Tuning a minibinder against KWG Leptospira from Moraxella

The target, KWG Leptospira from Moraxella, is represented by this sequence, which may be one domain of the protein: MKKYLVTALLLGSLTPLAHACTLPKSHYKNVSCTARSGVFLAVKDNGSPVALLDKKGNKTADLFAYDAVLGSEFRNGLLPALKNGKVGYINDKGKTVIAFNYDRIDGNQWARGVRGERIIIKQNRGFGVLDTRGKVIVRPERAISHISDYSQGLATVTAGGSTYAIDKNGNRTRQAPNPSPTPEPTLAQGSLPNPSTHLTLTPRQQDGKWGFVDDKGVPMIIYAFDDVRAYSENLAGVRMGDNWGFIDKSGQLVIDFRFHKDGFILDSTKNPELPEPLMFKNGKAWIGNLNNGDKLCINSQGVNVAC

The starting minibinder has 66 residues: QKMSPEERERAARIFRQMRQLVPYFAKKGDKKLLKRLYKRYRAFSKKYGPASEEFLREFKSLLFKR

A model of the two together, with the target as the first chain:
């Protein structure tokens, strides 16, 4: 049963691993953390990438050539990048490592970061797998309608209506796949450029939908959500239909809509030190409960952590 | 058409947000919300600069999908 699997896995993984990201002083206006320690991303107000920065705020790469990057997926020295509508991967000096030959993936996250020394890509209407040098491990073919990210050496493939697991070499295995993939944390502080970390954004409702306005009442986040929480630690809980996710101050969906609104058991007597539900405090947000009543928390990267 | 650079960047922010979220509403079949967002996007674009014709065509395509 899905409930029991979720319960068992969540109880076994309560070690906090997140470190606070401290932004460097710099001359750049819009700076955010990336998933790569000591590397920061500077962008324009419209989100266009400008530069990578070091801990001292000095430029280490020009990013003007790229339409977008996913700083939250900067893993194993590879930063997903978009150029002329195609996906590729660049290094920490802004040089191409994996050529811009791959399609955008549908949904809010148009590319996958490295997981298990593998990269899931889309090409020719199908999913495939590369290694970190761009060598094809699984050829992208139309028959392969989905591949999960690797977790603990295994990925789940959906092909021709069948679902099966593959190892890191792309070979089918009888080993049970991990539970439905939970996205790895997409960012410590933000995913795509967060040009407005200094903005104060206030919830505002119009025609039954929530958005956010700046201190002048100007809409900065569109009125599209069924419910919201105030920004806290540069992230805001937003609900679409029955599920909560989190956006940054640029409106980028940092943590996907995957936390069901009915996943809470409200018992304040058991943990009075937790902040309000769905609001980040001290790097953690309470996003639901296990069947036994224990609280589930995530860090700003969307990884389960101890409350 | 006389948007300051700052106003253009705000418009681009709104367009990116809509592009990100509109497929979720199209998949759910919430046509009423899609029509309201479309009207809002057009009104906003007229106030803050020329509408993106490419995104408008994409948005209309999503609006009339089933």
């Amino acid at each position: 049963m899905k409930k029991y699997l979720v319960t068992a896995l969540l109880l076994g993984s309560l070690t906090p691993l997140a470190h606070a990201c401290t932004l460097p002083k710099s001359h750049y206006k819009n700076v955010s953390c990336t998933a790569r320690s000591g590397v920061f991303l500077a962008v324009k107000d419209n989100g266009s990438p400008v530069a990578l920065l070091d801990k001292k705020g000095n430029k280490t790469a020009d990013l003007f050539a790229y339409d977008a990057v996913l700083g939250s997926e900067f893993r194993n020295g590879l930063l997903p990048a978009l150029k002329n509508g195609k996906v590729g991967y660049i290094n920490d000096k802004g040089k191409t490592v994996i050529a811009f030959n791959y399609d955008r993936i549908d949904g809010n996250q148009w590319a996958r970061g490295v997981r298990g020394e593998r990269i899931i890509i889309k090409q020719n209407r199908g999913f495939g797998v590369l290694d970190t040098r761009g060598k094809v491990i699984v050829r992208p073919e139309r028959a392969i309608s989905h591949i999960s990210d690797y977790s603990q050496g295994l990925a789940t493939v959906t092909a021709g209506g069948s679902t099966y697991a593959i190892d890191k070499n792309g070979n089918r295995t009888r080993q049970a796949p991990n539970p439905s993939p939970t996205p790895e944390p997409t960012l410590a502080q933000g995913s795509l450029p967060n040009p407005s970390t200094h903005l104060t954004l206030t919830p505002r409702q119009q025609d039954g939908k929530w958005g956010f306005v700046d201190d002048k009442g100007v809409p900065m986040i569109i009125y599209a959500f069924d419910d919201v929480r105030a920004y806290s630690e540069n992230l805001a809980g937003v609900r679409m239909g029955d599920n909560w996710g989190f956006i940054d101050k640029s409106g980028q969906l940092v943590i996907d809509f995957r936390f069901h609104k009915d996943g809470f058991i409200l018992d304040s007597t058991k943990n009075p030190e937790l902040p309000e539900p769905l609001m980040f405090k001290n790097g953690k947000a309470w996003i639901g409960n296990l069947n036994n009543g224990d609280k589930l928390c995530i860090n700003s990267q969307g990884v389960n952590v101890a409350c | 058409q006389k948007m300051s650079p700052e106003e253009r960047e705000r418009a681009a922010r709104i367009f990116r947000q809509m592009r990100q979220l509109v497929p979720y509403f199209a998949k759910k079949g919430d046509k009423k919300l899609l029509k309201r967002l479309y009207k809002r996007y057009r009104a906003f674009s007229k106030k803050y600069g020329p509408a993106s014709e490419e995104f408008l065509r994409e948005f209309k395509s999503l609006l009339f999908k089933r």

The site is mostly loop and strand. It includes the target's hydrophobic M220, I221, I222, F225, M240 and F257, backbone groups available for hydrogen bonding, and the charged D207, K209 and D256. The binder's first helix supplies most of the starting contacts, and its second helix the rest. Residues numbered above 200 belong to the target, and the others to the binder unless stated. All structures and changes in binding described here come from computation, with nothing measured. Each candidate is made from and compared with the baseline, the best design so far.

The first candidate is I14L+M18L+L33N. On the first helix, I14 touches M220 and I222, and M18 touches I222; on the second, L33 rests against K209. The combination likely favors complex formation by a wide margin, and it becomes the baseline. L14 now meets P219, I221 and I222, L18 keeps I222, and N33 lies against M240. The binder resettles, bringing L37 to M240 and F25 to F257, while Y24 hydrogen-bonds to the F257 backbone; the F25–A224 and R40–Q206 contacts are lost. A better hydrophobic fit is plausible, though no single substitution can be credited.

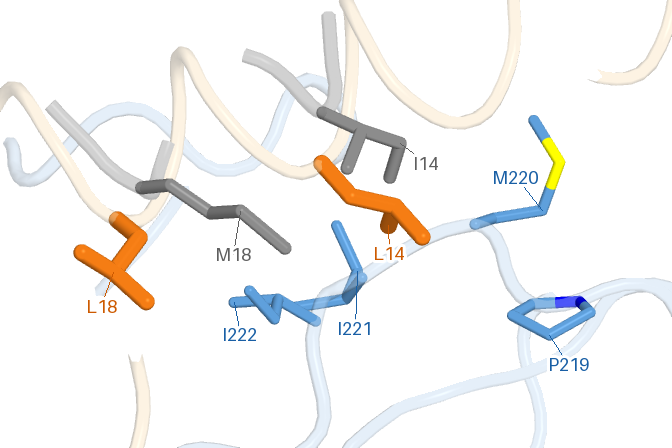
I14L and M18L beside target P219 to I222, with old side chains gray, new ones orange and target residues blue. Each close-up shows one of several predicted models, with close polar atoms joined by dashes; the discussion ignores those that don't recur across predictions.

K28H changes a first-helix residue that has no lasting contact with the target. The thing to know about K28H is that it greatly weakens the predicted interaction, so the baseline stands. H28 also finds no partner, but the binder moves and Q20 loses its hydrogen bond to Q252. The contacts do not explain so large an effect.

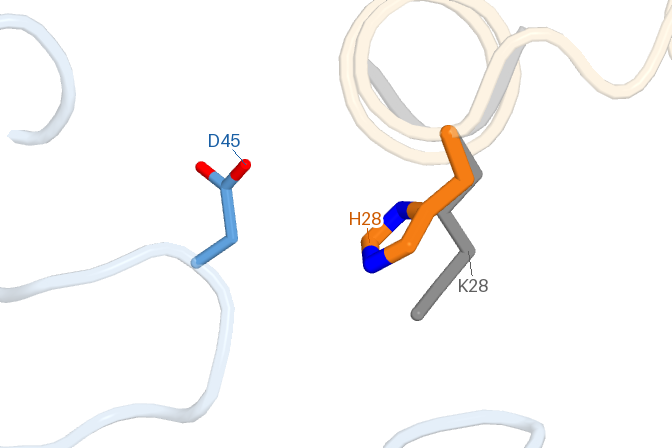
K28H, with target D45.

Next is R10Y+F25M+K27Q+N33E. R10 touches V218, F25 touches M240 and F257, N33 touches M240, and K27 has no regular partner. If these substitutions go ahead, the baseline is expected to be the better binder, so it is kept. In a different binding orientation, Y10 covers V218 to M220 and bonds to the P219 backbone, and E33 forms a salt bridge with K209. M25 retains only M240, and losing the aromatic contact with F257 may outweigh those gains.

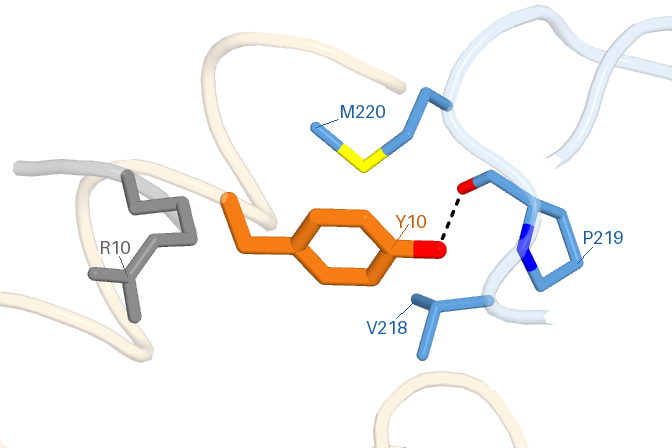
R10Y, with target V218, P219 and M220.

L14Q+Q20M+L37Y alters L14, which meets P219, I221 and I222; Q20, which hydrogen-bonds to Q252 and the backbones of G251 and L253; and second-helix L37, which touches M240. The set likely disfavors complex formation strongly and is dropped. The binder sits differently, with Y37 against I222 and bonded to the Y223 backbone. Q14 keeps only I222, while M20 lies on Q252 and L253 without hydrogen bonds. Either loss could contribute.

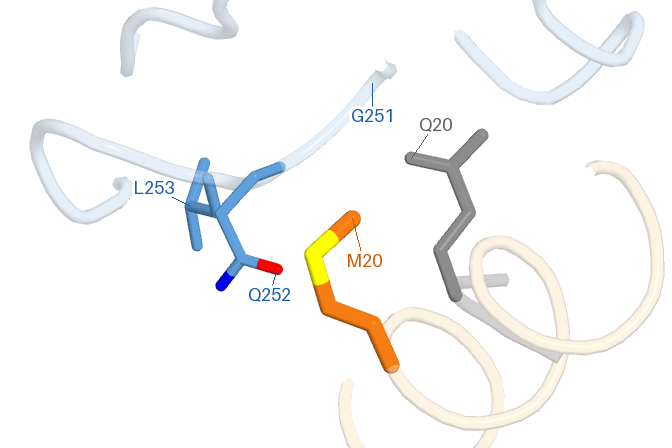
Q20M, with target G251, Q252 and L253.

Y24N replaces a first-helix ring that touches L253, D256 and F257 and bonds to the F257 backbone. The thing to know here is that the predicted interaction is left about as it was, and Y24 stays. N24 hydrogen-bonds to D256, and K28 gains a salt bridge to the same residue. These polar contacts may compensate for the missing ring.

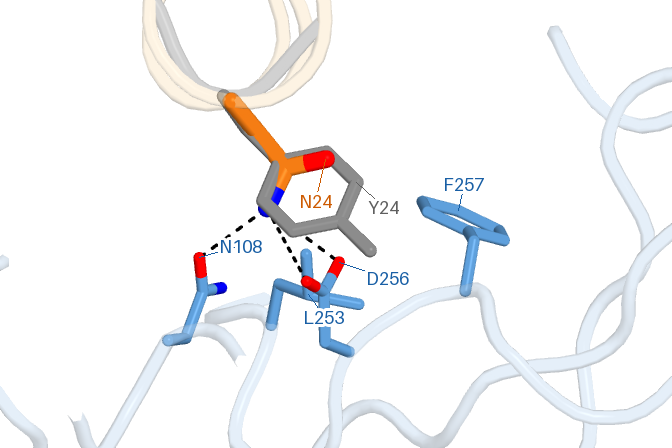
Y24N, with target N108, L253, D256 and F257.

Q17H+L18K+L21K+Y24K runs along the first helix. Q17 bonds to the backbones of M220, I222 and S250, L18 touches I222, and L21 and Y24 both touch F257. If this set goes ahead, the baseline is predicted to be by far the better binder, and it remains. The candidate cannot be placed reliably on the target. Putting lysines on hydrophobic surface while removing the glutamine's amide probably costs too much.

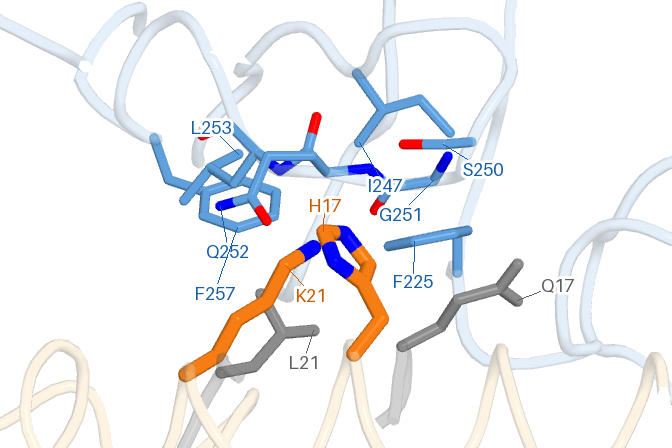
Q17H and L21K overlaid on the baseline's pose, near target F225, S250, G251 and F257.

F44L shrinks a second-helix side chain that rests on I222. It likely disfavors complex formation and is not kept. L44 only grazes I222, and as the binder adjusts, Q20 loses its hydrogen bond to Q252. Leucine seems to lack the reach of the ring.

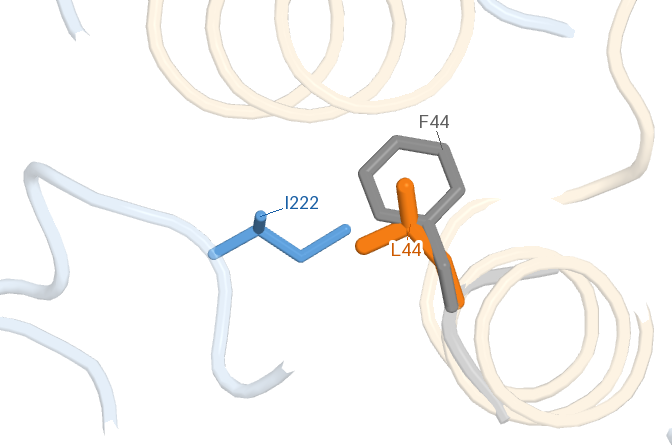
F44L, with target I222.

In L18D+L37V+R40Q, the leucines touch I222 and M240 respectively, while second-helix R40 lies against A224 and the similarly charged K209. The thing to know about this set is that it sharply weakens the modelled interaction, so it is discarded. The binder adopts another orientation, in which V37 and Q40 have no lasting contacts. D18 remains against I222, where shielding a carboxylate from water is probably costly.

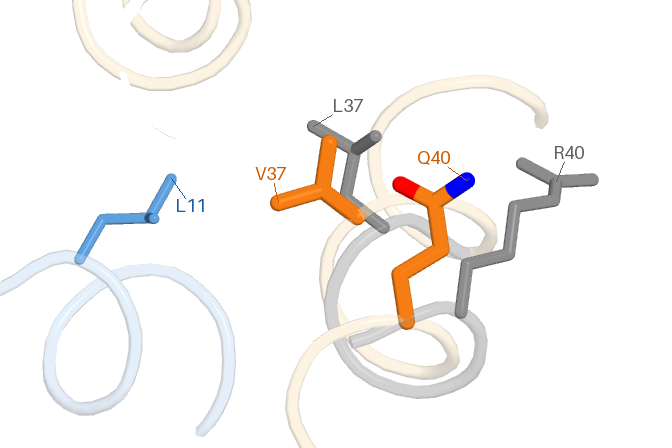
R40Q and L37V, with target L11.

R10Y+Q20S+F25W changes the residues that meet V218, the G251 to L253 loop, and M240 with F257, respectively. If it goes ahead, the baseline is expected to bind far better than the candidate, so nothing is carried forward. Y10 touches V218 and P219, and W25 keeps both partners. S20 merely brushes L253 and target L14, and R40 leaves K209 and A224. Serine may be too short to reproduce the hydrogen bonds of Q20.

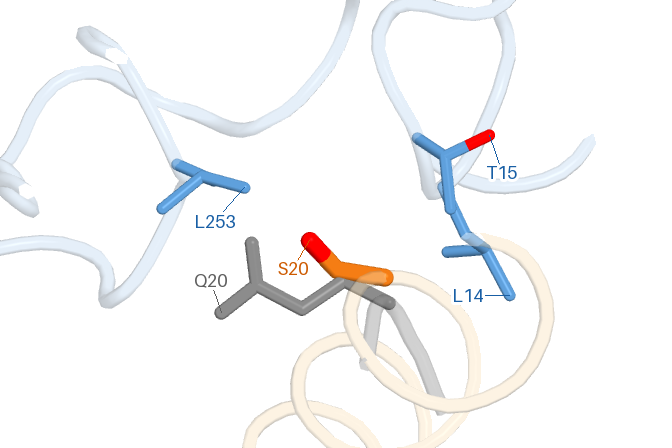
Q20S, with target L14, T15 and L253.

Q17N+L37K+R40K replaces the glutamine bonded to M220, I222 and S250, the leucine on M240, and the arginine beside K209 and A224. It likely disfavors complex formation heavily, and the baseline holds. No dependable bound arrangement emerges. Asparagine keeps the amide but is one carbon shorter, so it may miss the backbone groups; a charge facing M240 could also be responsible.

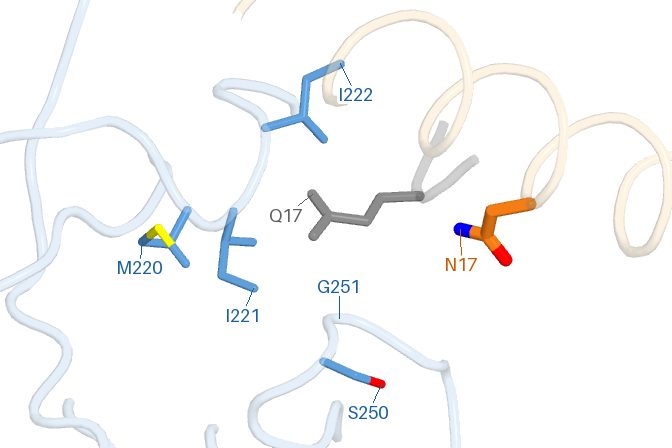
Q17N overlaid on the baseline's pose, with target M220 to I222, S250 and G251.

P23E replaces a proline within the first helix that makes no consistent target contact. The thing to know about P23E is that it strengthens the predicted interaction, giving a new baseline. E23 has no steady partner either, although the binder moves, so direct contacts offer no explanation. Proline cannot donate a helical backbone hydrogen bond, and replacing it may regularize the segment carrying Q20, L21 and Y24.

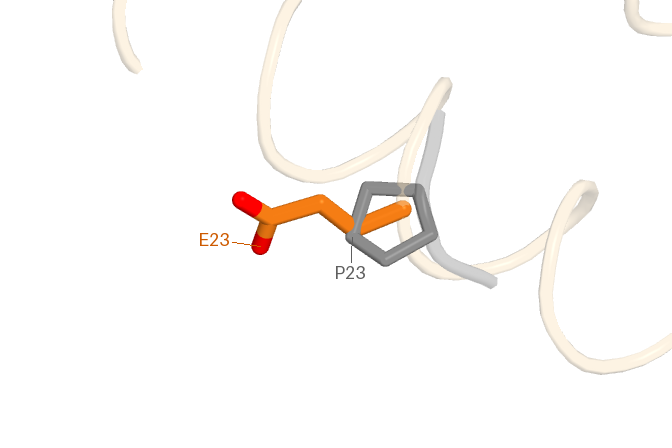
P23E, with no target residue close enough to draw.

In M3L+K27A+K28H+R36K, loop residue M3 and the two lysines lack regular partners, and second-helix R36 just brushes D226 and G241. If these substitutions go ahead, the baseline is predicted to be outperformed, and all four are adopted. K36 forms a salt bridge with D226 despite the nearby positive K209, and Q20 settles against L253. The bridge is a plausible cause, but it is not tested alone. K28H, unfavorable by itself earlier, is tolerated in this setting.

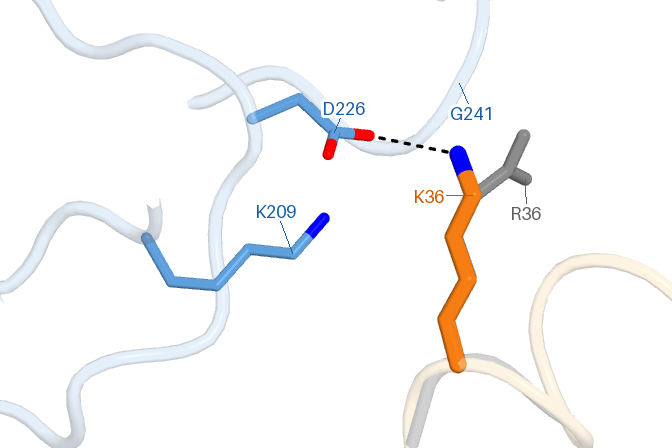
R36K, with target K209, D226 and G241.

A43I enlarges a second-helix residue with no persistent target contact. It likely leaves complex formation about unchanged, and A43 is retained. I43 skims Q206 and D207, while R40 trades A224 for Y223 and a hydrogen bond to Q206. The added bulk seems too peripheral to matter.

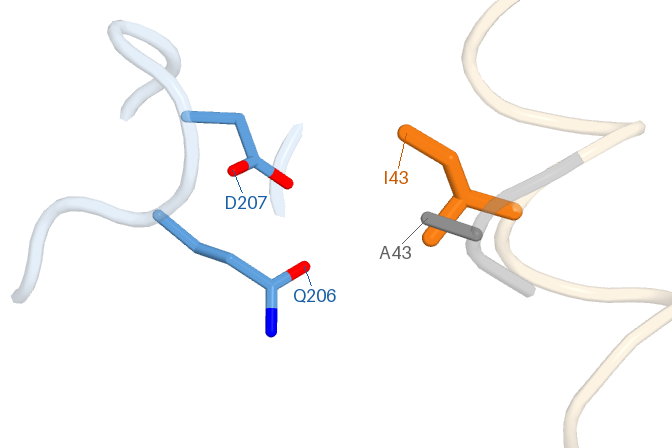
A43I, with target Q206 and D207.

In R10D+Y48F+G49P, R10 touches V218, whereas second-helix Y48 and loop residue G49 have no steady partners. The thing to know about this trio is that it weakens the computed interaction, so it is set aside. D10 hardly reaches V218, and F48 and P49 gain no contacts. The shorter, acidic side chain may be at fault, or proline may strain the loop.

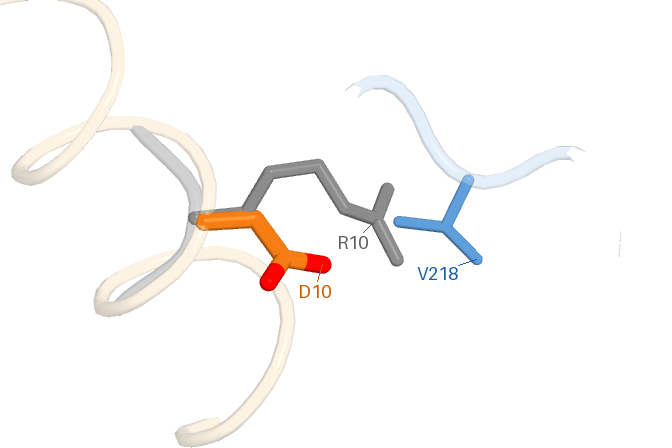
R10D, with target V218.

L14R replaces the leucine lying against P219, I221 and I222. If it goes ahead, the baseline is expected to be much the better binder, and L14 stays. R14 keeps only I222, R13 loses its bond to the P219 backbone, and R40 leaves A224 to bond with Q206. As with the candidate containing L14Q, a polar side chain appears to suit this hydrophobic patch poorly, and here the substitution is tested alone.

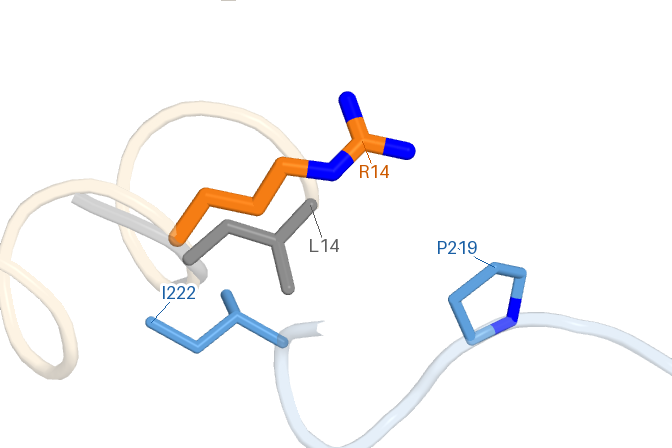
L14R, with target P219 and I222.

The best design overall is M3L+I14L+M18L+P23E+K27A+K28H+L33N+R36K. It has a confidently modelled interface and is predicted to bind far better than the start. Its sequence is: QKLSPEERERAARLFRQLRQLVEYFAAHGDKKNLKKLYKRYRAFSKKYGPASEEFLREFKSLLFKR

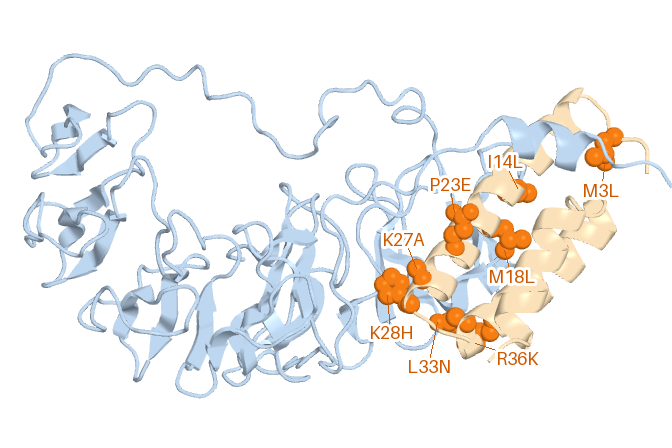
The final complex, with the target pale blue, the binder pale orange and side chains that differ from the start as orange spheres.

The predictions favor a first helix that combines hydrophobic fit with hydrogen bonds to the target backbone. Leucines at 14 and 18 cover the patch around I222, while L21 and F25 meet F225, M240 and F257 between them. Glutamines at 17 and 20 reach the loop backbones; every candidate replacing either fares far worse, though always with other substitutions present. Position 24 accepts tyrosine or asparagine, and position 23 prefers glutamate to proline.

On the second helix, the favored design has N33 and L37 at M240, K36 at D226, R40 paired with D207, and phenylalanine rather than leucine at 44. The predictions argue against placing charges on the hydrophobic patch, most clearly at 14, and against shortening the two glutamines or removing their amides.